# Designing a minibinder against a mycobacterial propionyl-CoA carboxylase regulator

A tryptophan, the only one in the target sequence, sits near the start of the chain beside a surface rich in leucine, isoleucine and valine. This surface, on the propionyl-CoA carboxylase regulator from Mycobacteriaceae, is the site for an 86-residue minibinder.

Target: MRNTRREWDRTVTIDENAIQMRLGANIKACREKLGLAQTTLGERSGIHRTYINQLENGHKNLTVVVLSRLADALGTTPSALTKGILNEEPQDSDTDATG

Starting binder: HRYFEYLDEFRAFLDEARDELSEEDARDFEILYYLLASYAERAAERAERGEATEEEEEALYREFLVAFPSIFRDFRSTVEEARRRH

Here is the predicted structure of the unmutated complex.
Amino acid sequence: MRNTRREWDRTVTIDENAIQMRLGANIKACREKLGLAQTTLGERSGIHRTYINQLENGHKNLTVVVLSRLADALGTTPSALTKGILNEEPQDSDTDATG
Amino acid sequence: HRYFEYLDEFRAFLDEARDELSEEDARDFEILYYLLASYAERAAERAERGEATEEEEEALYREFLVAFPSIFRDFRSTVEEARRRH
């Protein structure tokens, strides 16, 4: 009996805006921890500084490709940059009617 | 479905490794799966709607092929580290 789902997992509380805001904040925190300017991160990642600024402030959606490039430039991993983005409620996050 | 095999591989490994990961790590990789799947879905939809040239379609796919192995490698390393702590 297989319980495989190919749908985007809506049982996990995935709010795209919340994901993007938190990704941006994590990138900014990591960059600042290393003492890097946005311009320097841009040069290392091949991502325009203006786009980095917009991502960090939640004004642009970050693609998985951009996430991977930024993680590499920051000397970390995409998984490290995704920490704490999903709600920390361990269960029943999908019991609300809001979907 | 040129993206589907990669997404399926990631999903299968995540499901297999879930008991070996902390709840936080599993959730973090669920986000990564979501981002990978969202990227692939958007790329496929643009192609179906005729909103991308063949060159743009290949560029999106090539970029995915650069990002996916890196992310999957990080994932496997995390699982291997978790296994060593046991």

All structures and binding changes here are computed by a model, and none is measured. The starting binder lays helix 2 across the target's Val64, Thr82, Ile85 and Leu86, while helix 3 reaches the target's Val65, Arg69 and Pro78. Every swap is in the binder, and each mutant is built on and compared with the current lead.

Mutant 1. Arg27Leu increases predicted affinity. Both side chains pack against the target's Leu86 from helix 2, but leucine probably suits this nonpolar partner better than a charged arginine does. Elsewhere, binder Asp74 gains contact with the target's Pro78 and a hydrogen bond to its Ser79 backbone. This becomes the current lead.

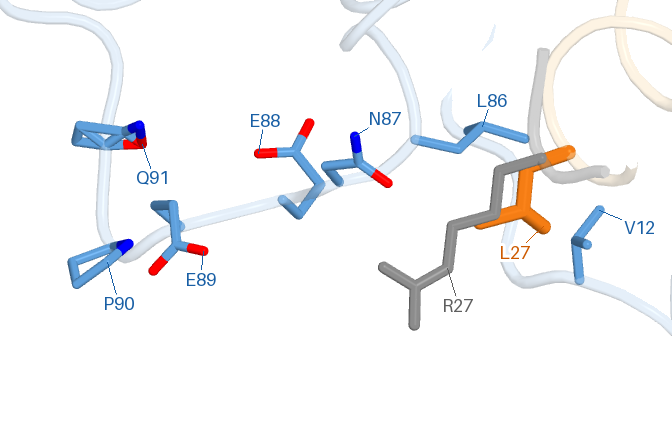
Arg27Leu near target Leu86 and Asn87, with the old side chain gray, the new one orange and target residues blue. Here and below, any dashes link polar atoms that lie close in one sampled model; the text follows the consensus of the predictions, so the two can differ.

Mutant 2. Glu24Arg, Leu32Met and Asp74Lys are strongly disfavored by the calculation, which finds no reliable pose. In the lead, Glu24 only grazes the target's Asn87, whereas Leu32 rests on target Pro78, Ser79 and Thr82. Asp74 hydrogen-bonds to the target's Ser79, and lysine cannot accept hydrogen bonds as aspartate does. That is a plausible cause, though not an isolated one.

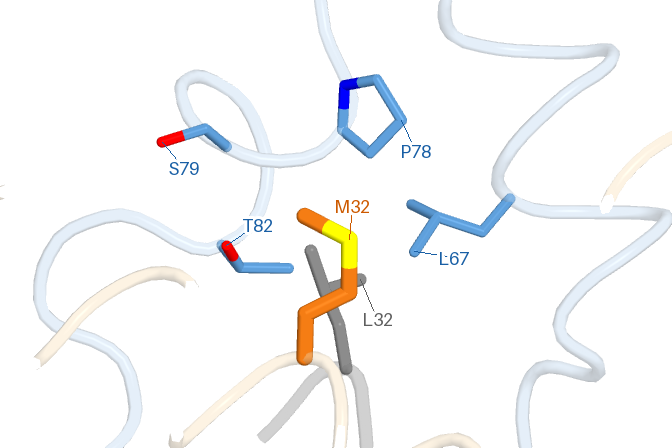
Leu32Met beside target Pro78, Ser79 and Thr82.

Mutant 3. With Asp25Gly, Phe29Met and Asp74Gly, predicted affinity decreases sharply and the binder's placement becomes uncertain. The swaps remove Asp25's salt bridge to target Lys83, Phe29's ring against target Ser79, and Asp74's hydrogen-bonding group. Two new glycines may also weaken the helices.

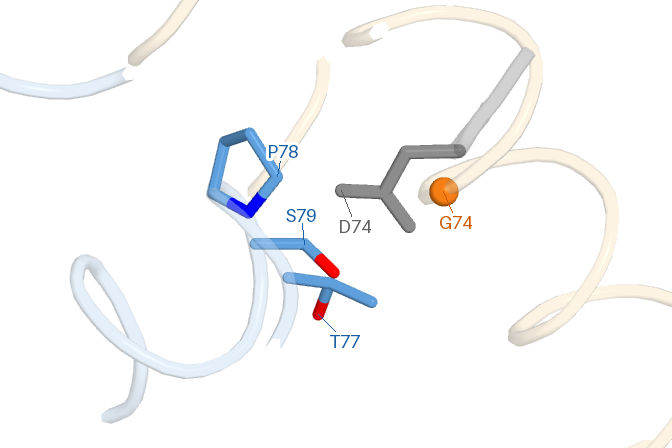
Asp74Gly overlaid on the lead's pose, with target Thr77, Pro78 and Ser79.

Mutant 4. Ala37Asn with Tyr39Met is predicted to destabilize the complex severely, leaving no dependable pose. Ala37 has no steady target contact, while Tyr39 covers the target's Val64 and Val65. Methionine may be a poor substitute for that broad ring, although asparagine's low helix propensity could also contribute.

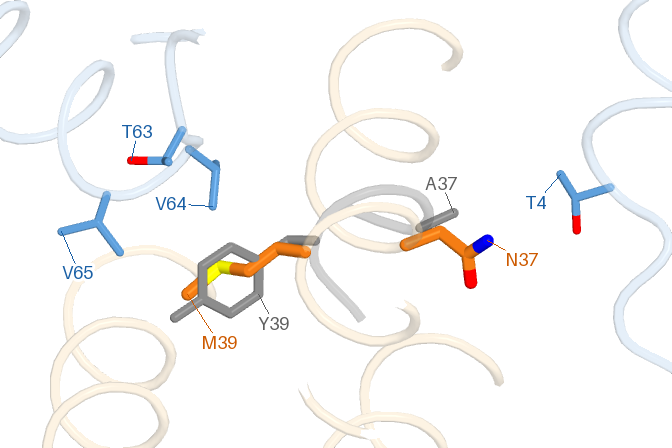
Tyr39Met and Ala37Asn with target Thr4, Thr63, Val64 and Val65.

Mutant 5. Tyr33Asp alone causes a large decrease in predicted affinity. The model can no longer place the binder with confidence, yet Tyr33 only brushes the target's Thr4, so contacts do not explain the size of the loss. A short, charged side chain may unsettle helix 2 or be repelled by the target's nearby Glu7.

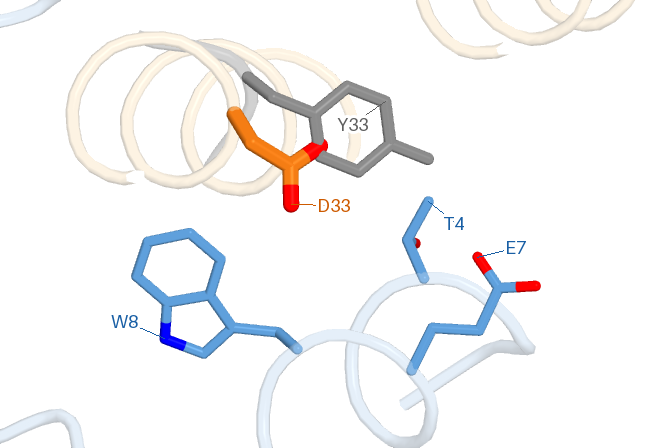
Tyr33Asp overlaid on the lead's pose, near target Thr4, Glu7 and Trp8.

Mutant 6. The calculation strongly disfavors Leu32Met, Leu35His and Ser70Ala, and yields no trustworthy pose. Ser70 lies at the margin, near target Ser68 and Asp72, but both leucines are central. Leu35 packs against the target's Val64, where a polar histidine probably fits poorly. Leu32Met again comes with other swaps, so its share is unknown.

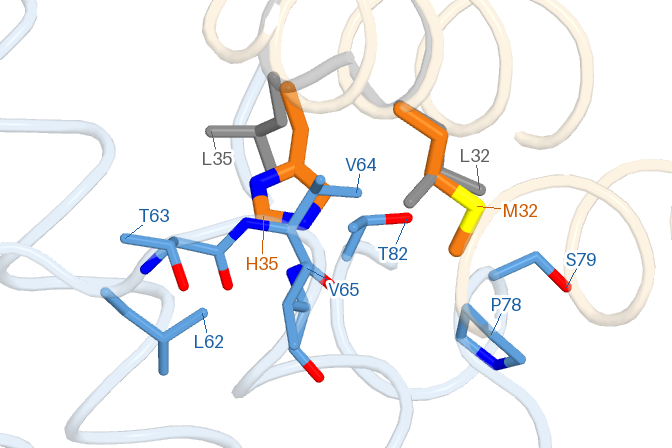
Leu35His and Leu32Met overlaid on the lead's pose, with target Val64, Pro78, Ser79 and Thr82.

Mutant 7. Leu36Lys, Arg42Tyr and Ala67His are predicted to destabilize the complex greatly. No clear pose emerges. In the lead, Leu36 meets target Val64, Ala67 meets target Val65, and Arg42 hardly reaches target Thr63. A charge against one valine and a bulky ring against the other are both likely liabilities.

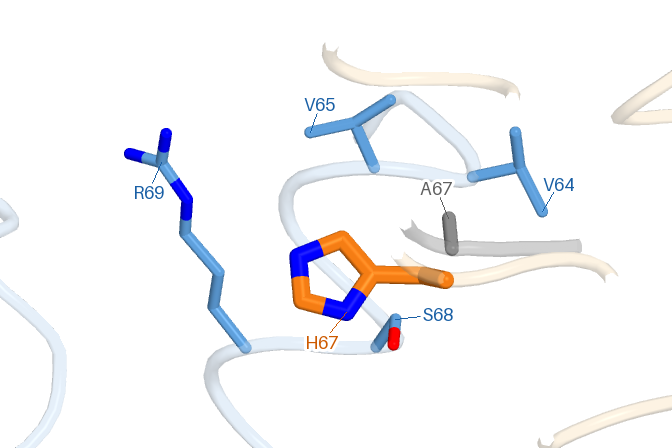
Ala67His overlaid on the lead's pose, with target Val64, Val65, Ser68 and Arg69.

Mutant 8. Predicted affinity decreases steeply with Glu41Ser and Asp74Leu, and the pose is again unresolved. Glu41 only skims the target's Thr4 and Arg5, which makes Asp74 the likelier cause. Leucine is similar in shape to aspartate but cannot hydrogen-bond to the target's Ser79.

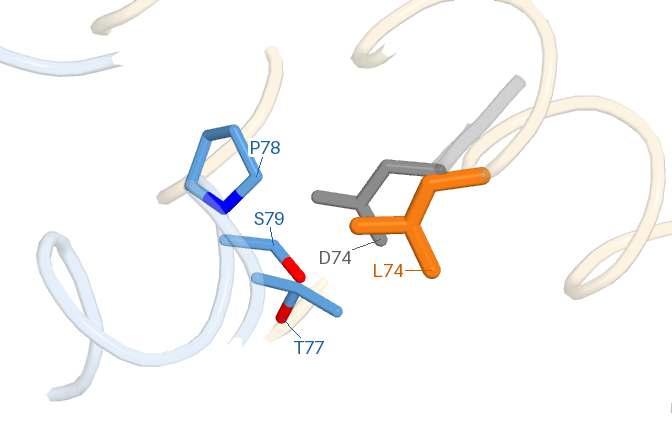
Asp74Leu overlaid on the lead's pose, with target Thr77, Pro78 and Ser79.

Mutant 9. Glu23Arg, Asp28Ala and Ser38Lys are favored by the calculation. Position 28 gives up a salt bridge to target Lys83, but alanine packs against target Ser79 and Thr82 as well as Lys83, perhaps because its small size lets helix 2 sit closer. Lys38 just reaches the target's oppositely charged Glu16, where serine had no steady contact. Binder position 23 stays clear of the target. Credit cannot be divided, and all three swaps enter the current lead.

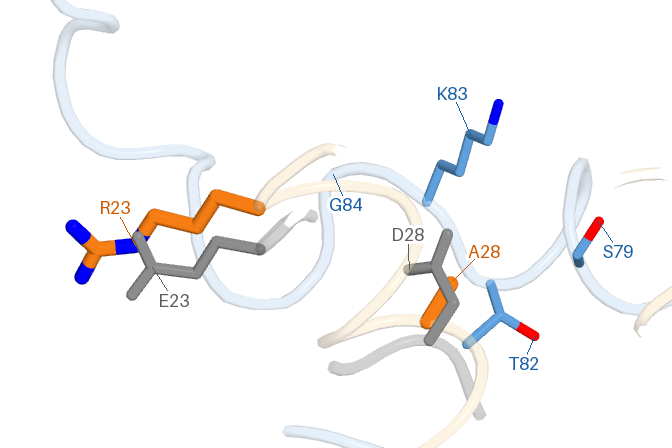
Asp28Ala and Glu23Arg with target Ser79, Thr82 and Lys83.

Mutant 10. Thr53Ser and Glu63Asp leave predicted affinity essentially unchanged. Position 53 is in a loop with no steady target contact. The shorter Asp63 keeps both the packing on target Val65 and the salt bridge to target Arg69, suggesting that charge matters more here than length. Binder Glu30 loses contact with target Val12. The current lead stays.

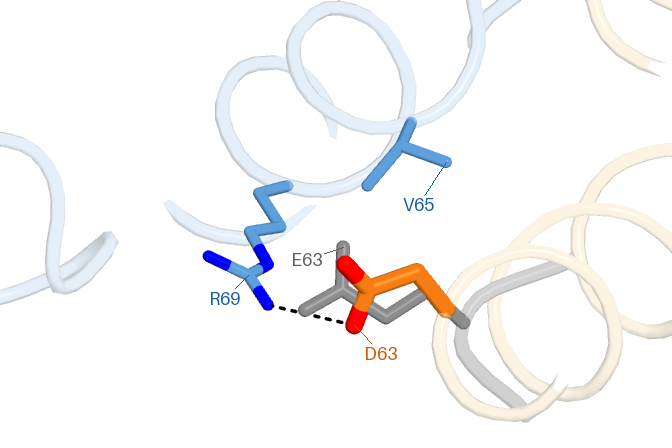
Glu63Asp beside target Val65 and Arg69.

Mutant 11. Glu30Ile, Phe64Ile and Ala67Gln are heavily disfavored by the calculation, with no convincing pose. In the lead, Glu30 packs on target Val12, Phe64 lightly touches target Val65, and Ala67 sits against that same valine. Both larger residues tried at position 67 accompany large losses, hinting at limited room, though replacing Phe64 could also disturb the binder's fold.

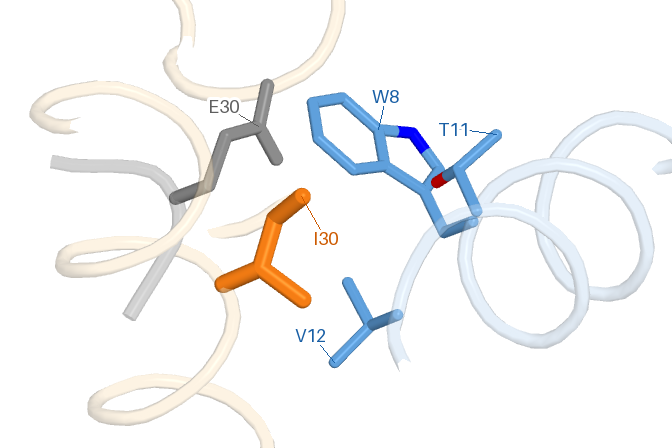
Glu30Ile near target Trp8, Thr11 and Val12.

Mutant 12. Asp19Pro with Ile31Leu is predicted to stabilize the complex. Leu31 keeps isoleucine's contacts with target Thr82, Ile85 and Leu86 and adds target Ile19, so branching farther from the backbone may fill this hydrophobic patch better. Binder Ala28 gains a backbone hydrogen bond to target Thr82, while Glu30 loses target Val12. Binder position 19, in helix 1, makes no steady contact, but an indirect effect remains possible. Both swaps join the current lead.

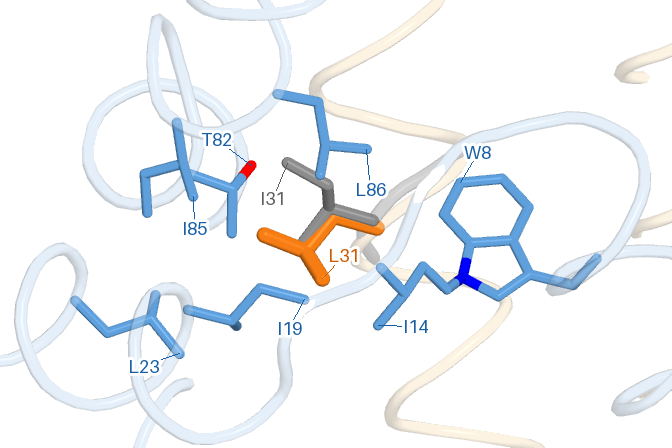
Ile31Leu among target Ile19, Thr82, Ile85 and Leu86.

Mutant 13. Tyr61Arg, Ser70Phe and Ser77Ala decrease predicted affinity. Phe70 packs against target Ser68, Asp72 and Pro78, where serine only grazed Ser68 and Pro78. Binder positions 61 and 77 make no steady contact before or after. The added packing does not explain the loss; the ring may suit this partly polar edge poorly, or the other swaps may disturb helix 3.

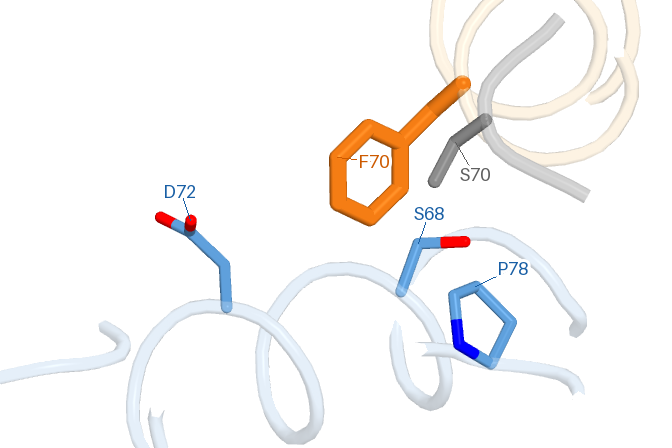
Ser70Phe beside target Ser68, Asp72 and Pro78.

Mutant 14. Tyr33Asp and Ser70Phe are predicted to destabilize the complex sharply, and no reliable pose is found. In the current lead, Tyr33 packs against and hydrogen-bonds to target Thr4, while Ser70 remains marginal. Given mutant 5, the tyrosine swap may be enough to account for this.

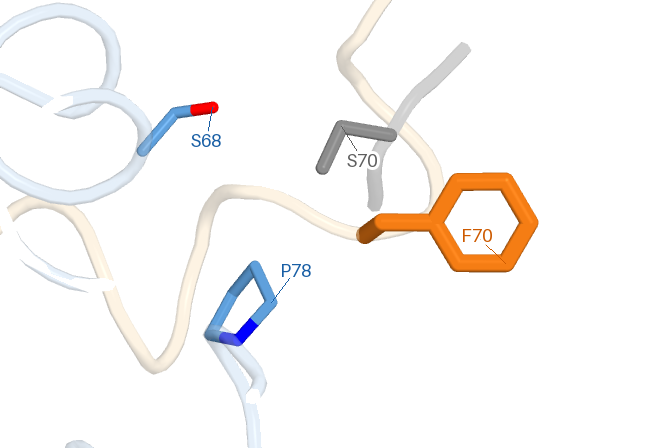
Ser70Phe overlaid on the lead's pose, with target Ser68 and Pro78.

Mutant 15. The calculation is about indifferent to Glu30Gln and Glu41Arg. Position 30 trades a faint contact with target Trp8 for one with target Leu86, and position 41 has no steady contact with either charge. Neither acid seems necessary, which adds to the suspicion on Asp74 in mutant 8. The current lead is kept.

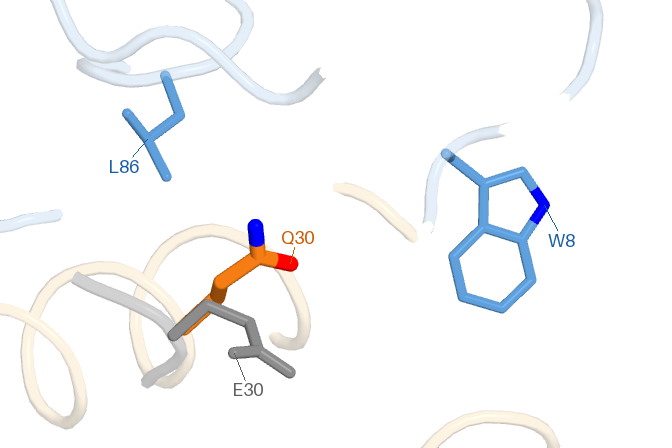
Glu30Gln with target Trp8 and Leu86.

Mutant 16. Glu30Gln, Tyr33Asp and Ser70Phe bring a large decrease in predicted affinity. The binder shifts to a different pose, in which Gln30 and Asp33 have no steady contacts and Phe70 only brushes target Asn61. Tyr33's bond to target Thr4 is gone. Since Glu30Gln was tolerated in mutant 15, the pair shared with mutant 14 is the likelier cause.

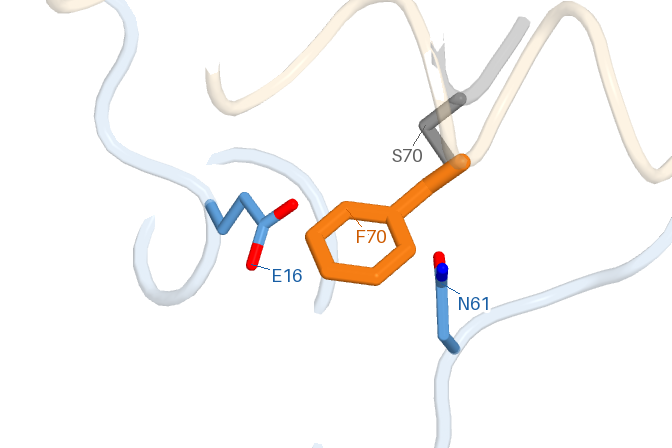
Ser70Phe with target Glu16 and Asn61, the lead binder being overlaid on the mutant's pose.

Mutant 17. With Glu30Ala and Glu54Leu, predicted affinity holds about level. Ala30 packs against the target's Trp8, which glutamate only grazed, and position 54 in helix 3 has no steady contact either way. The closer approach to the tryptophan brings no evident gain, and neither swap is kept.

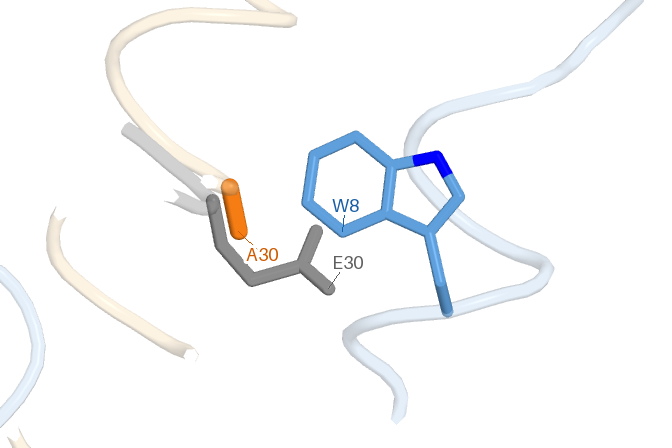
Glu30Ala beside target Trp8.

The best design overall is mutant 12, carrying Asp19Pro, Glu23Arg, Arg27Leu, Asp28Ala, Ile31Leu and Ser38Lys. Its predicted affinity is far above that of the start, and its interface is modelled with confidence.

Final binder: HRYFEYLDEFRAFLDEARPELSREDALAFELLYYLLAKYAERAAERAERGEATEEEEEALYREFLVAFPSIFRDFRSTVEEARRRH

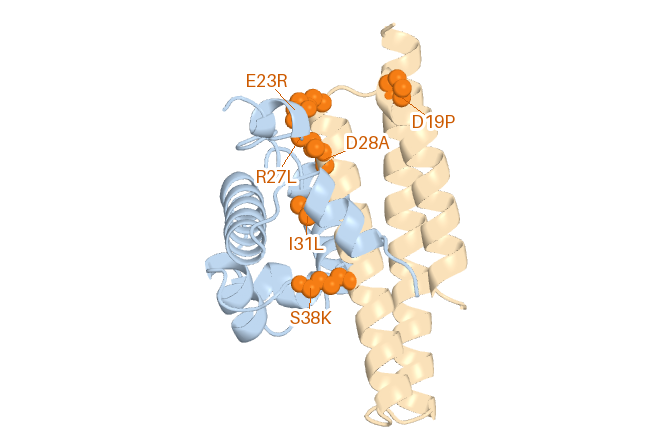
The final complex, with the target pale blue, the binder pale orange and side chains that differ from the start as orange spheres.

The predictions favor a nonpolar face on helix 2. Binder Leu27 and Leu31 cover the target's Leu86, with Leu31 also reaching its Ile19, Thr82 and Ile85. A small Ala28 sits against target Thr82, and Leu32 lies on target Pro78 and Ser79. Binder Leu35, Leu36, Tyr39 and a small Ala67 surround the target's Val64 and Val65. Around this core, the model retains aromatics at binder positions 29, 33 and 34, against target Ser79, Thr4 and Trp8 respectively.

Polar partners complete the modelled site: binder Asp74 hydrogen-bonds to target Ser79, and binder Asp25, Lys38 and an acid at 63 pair with target Lys83, Glu16 and Arg69. Binder positions 30, 41, 53 and 54 appear more forgiving. The calculation argues most directly against aspartate at binder position 33. On evidence from combined swaps only, it also disfavors replacing Asp74 or Tyr39, putting polar or charged residues at 35 and 36, and adding bulk at 67 or 70.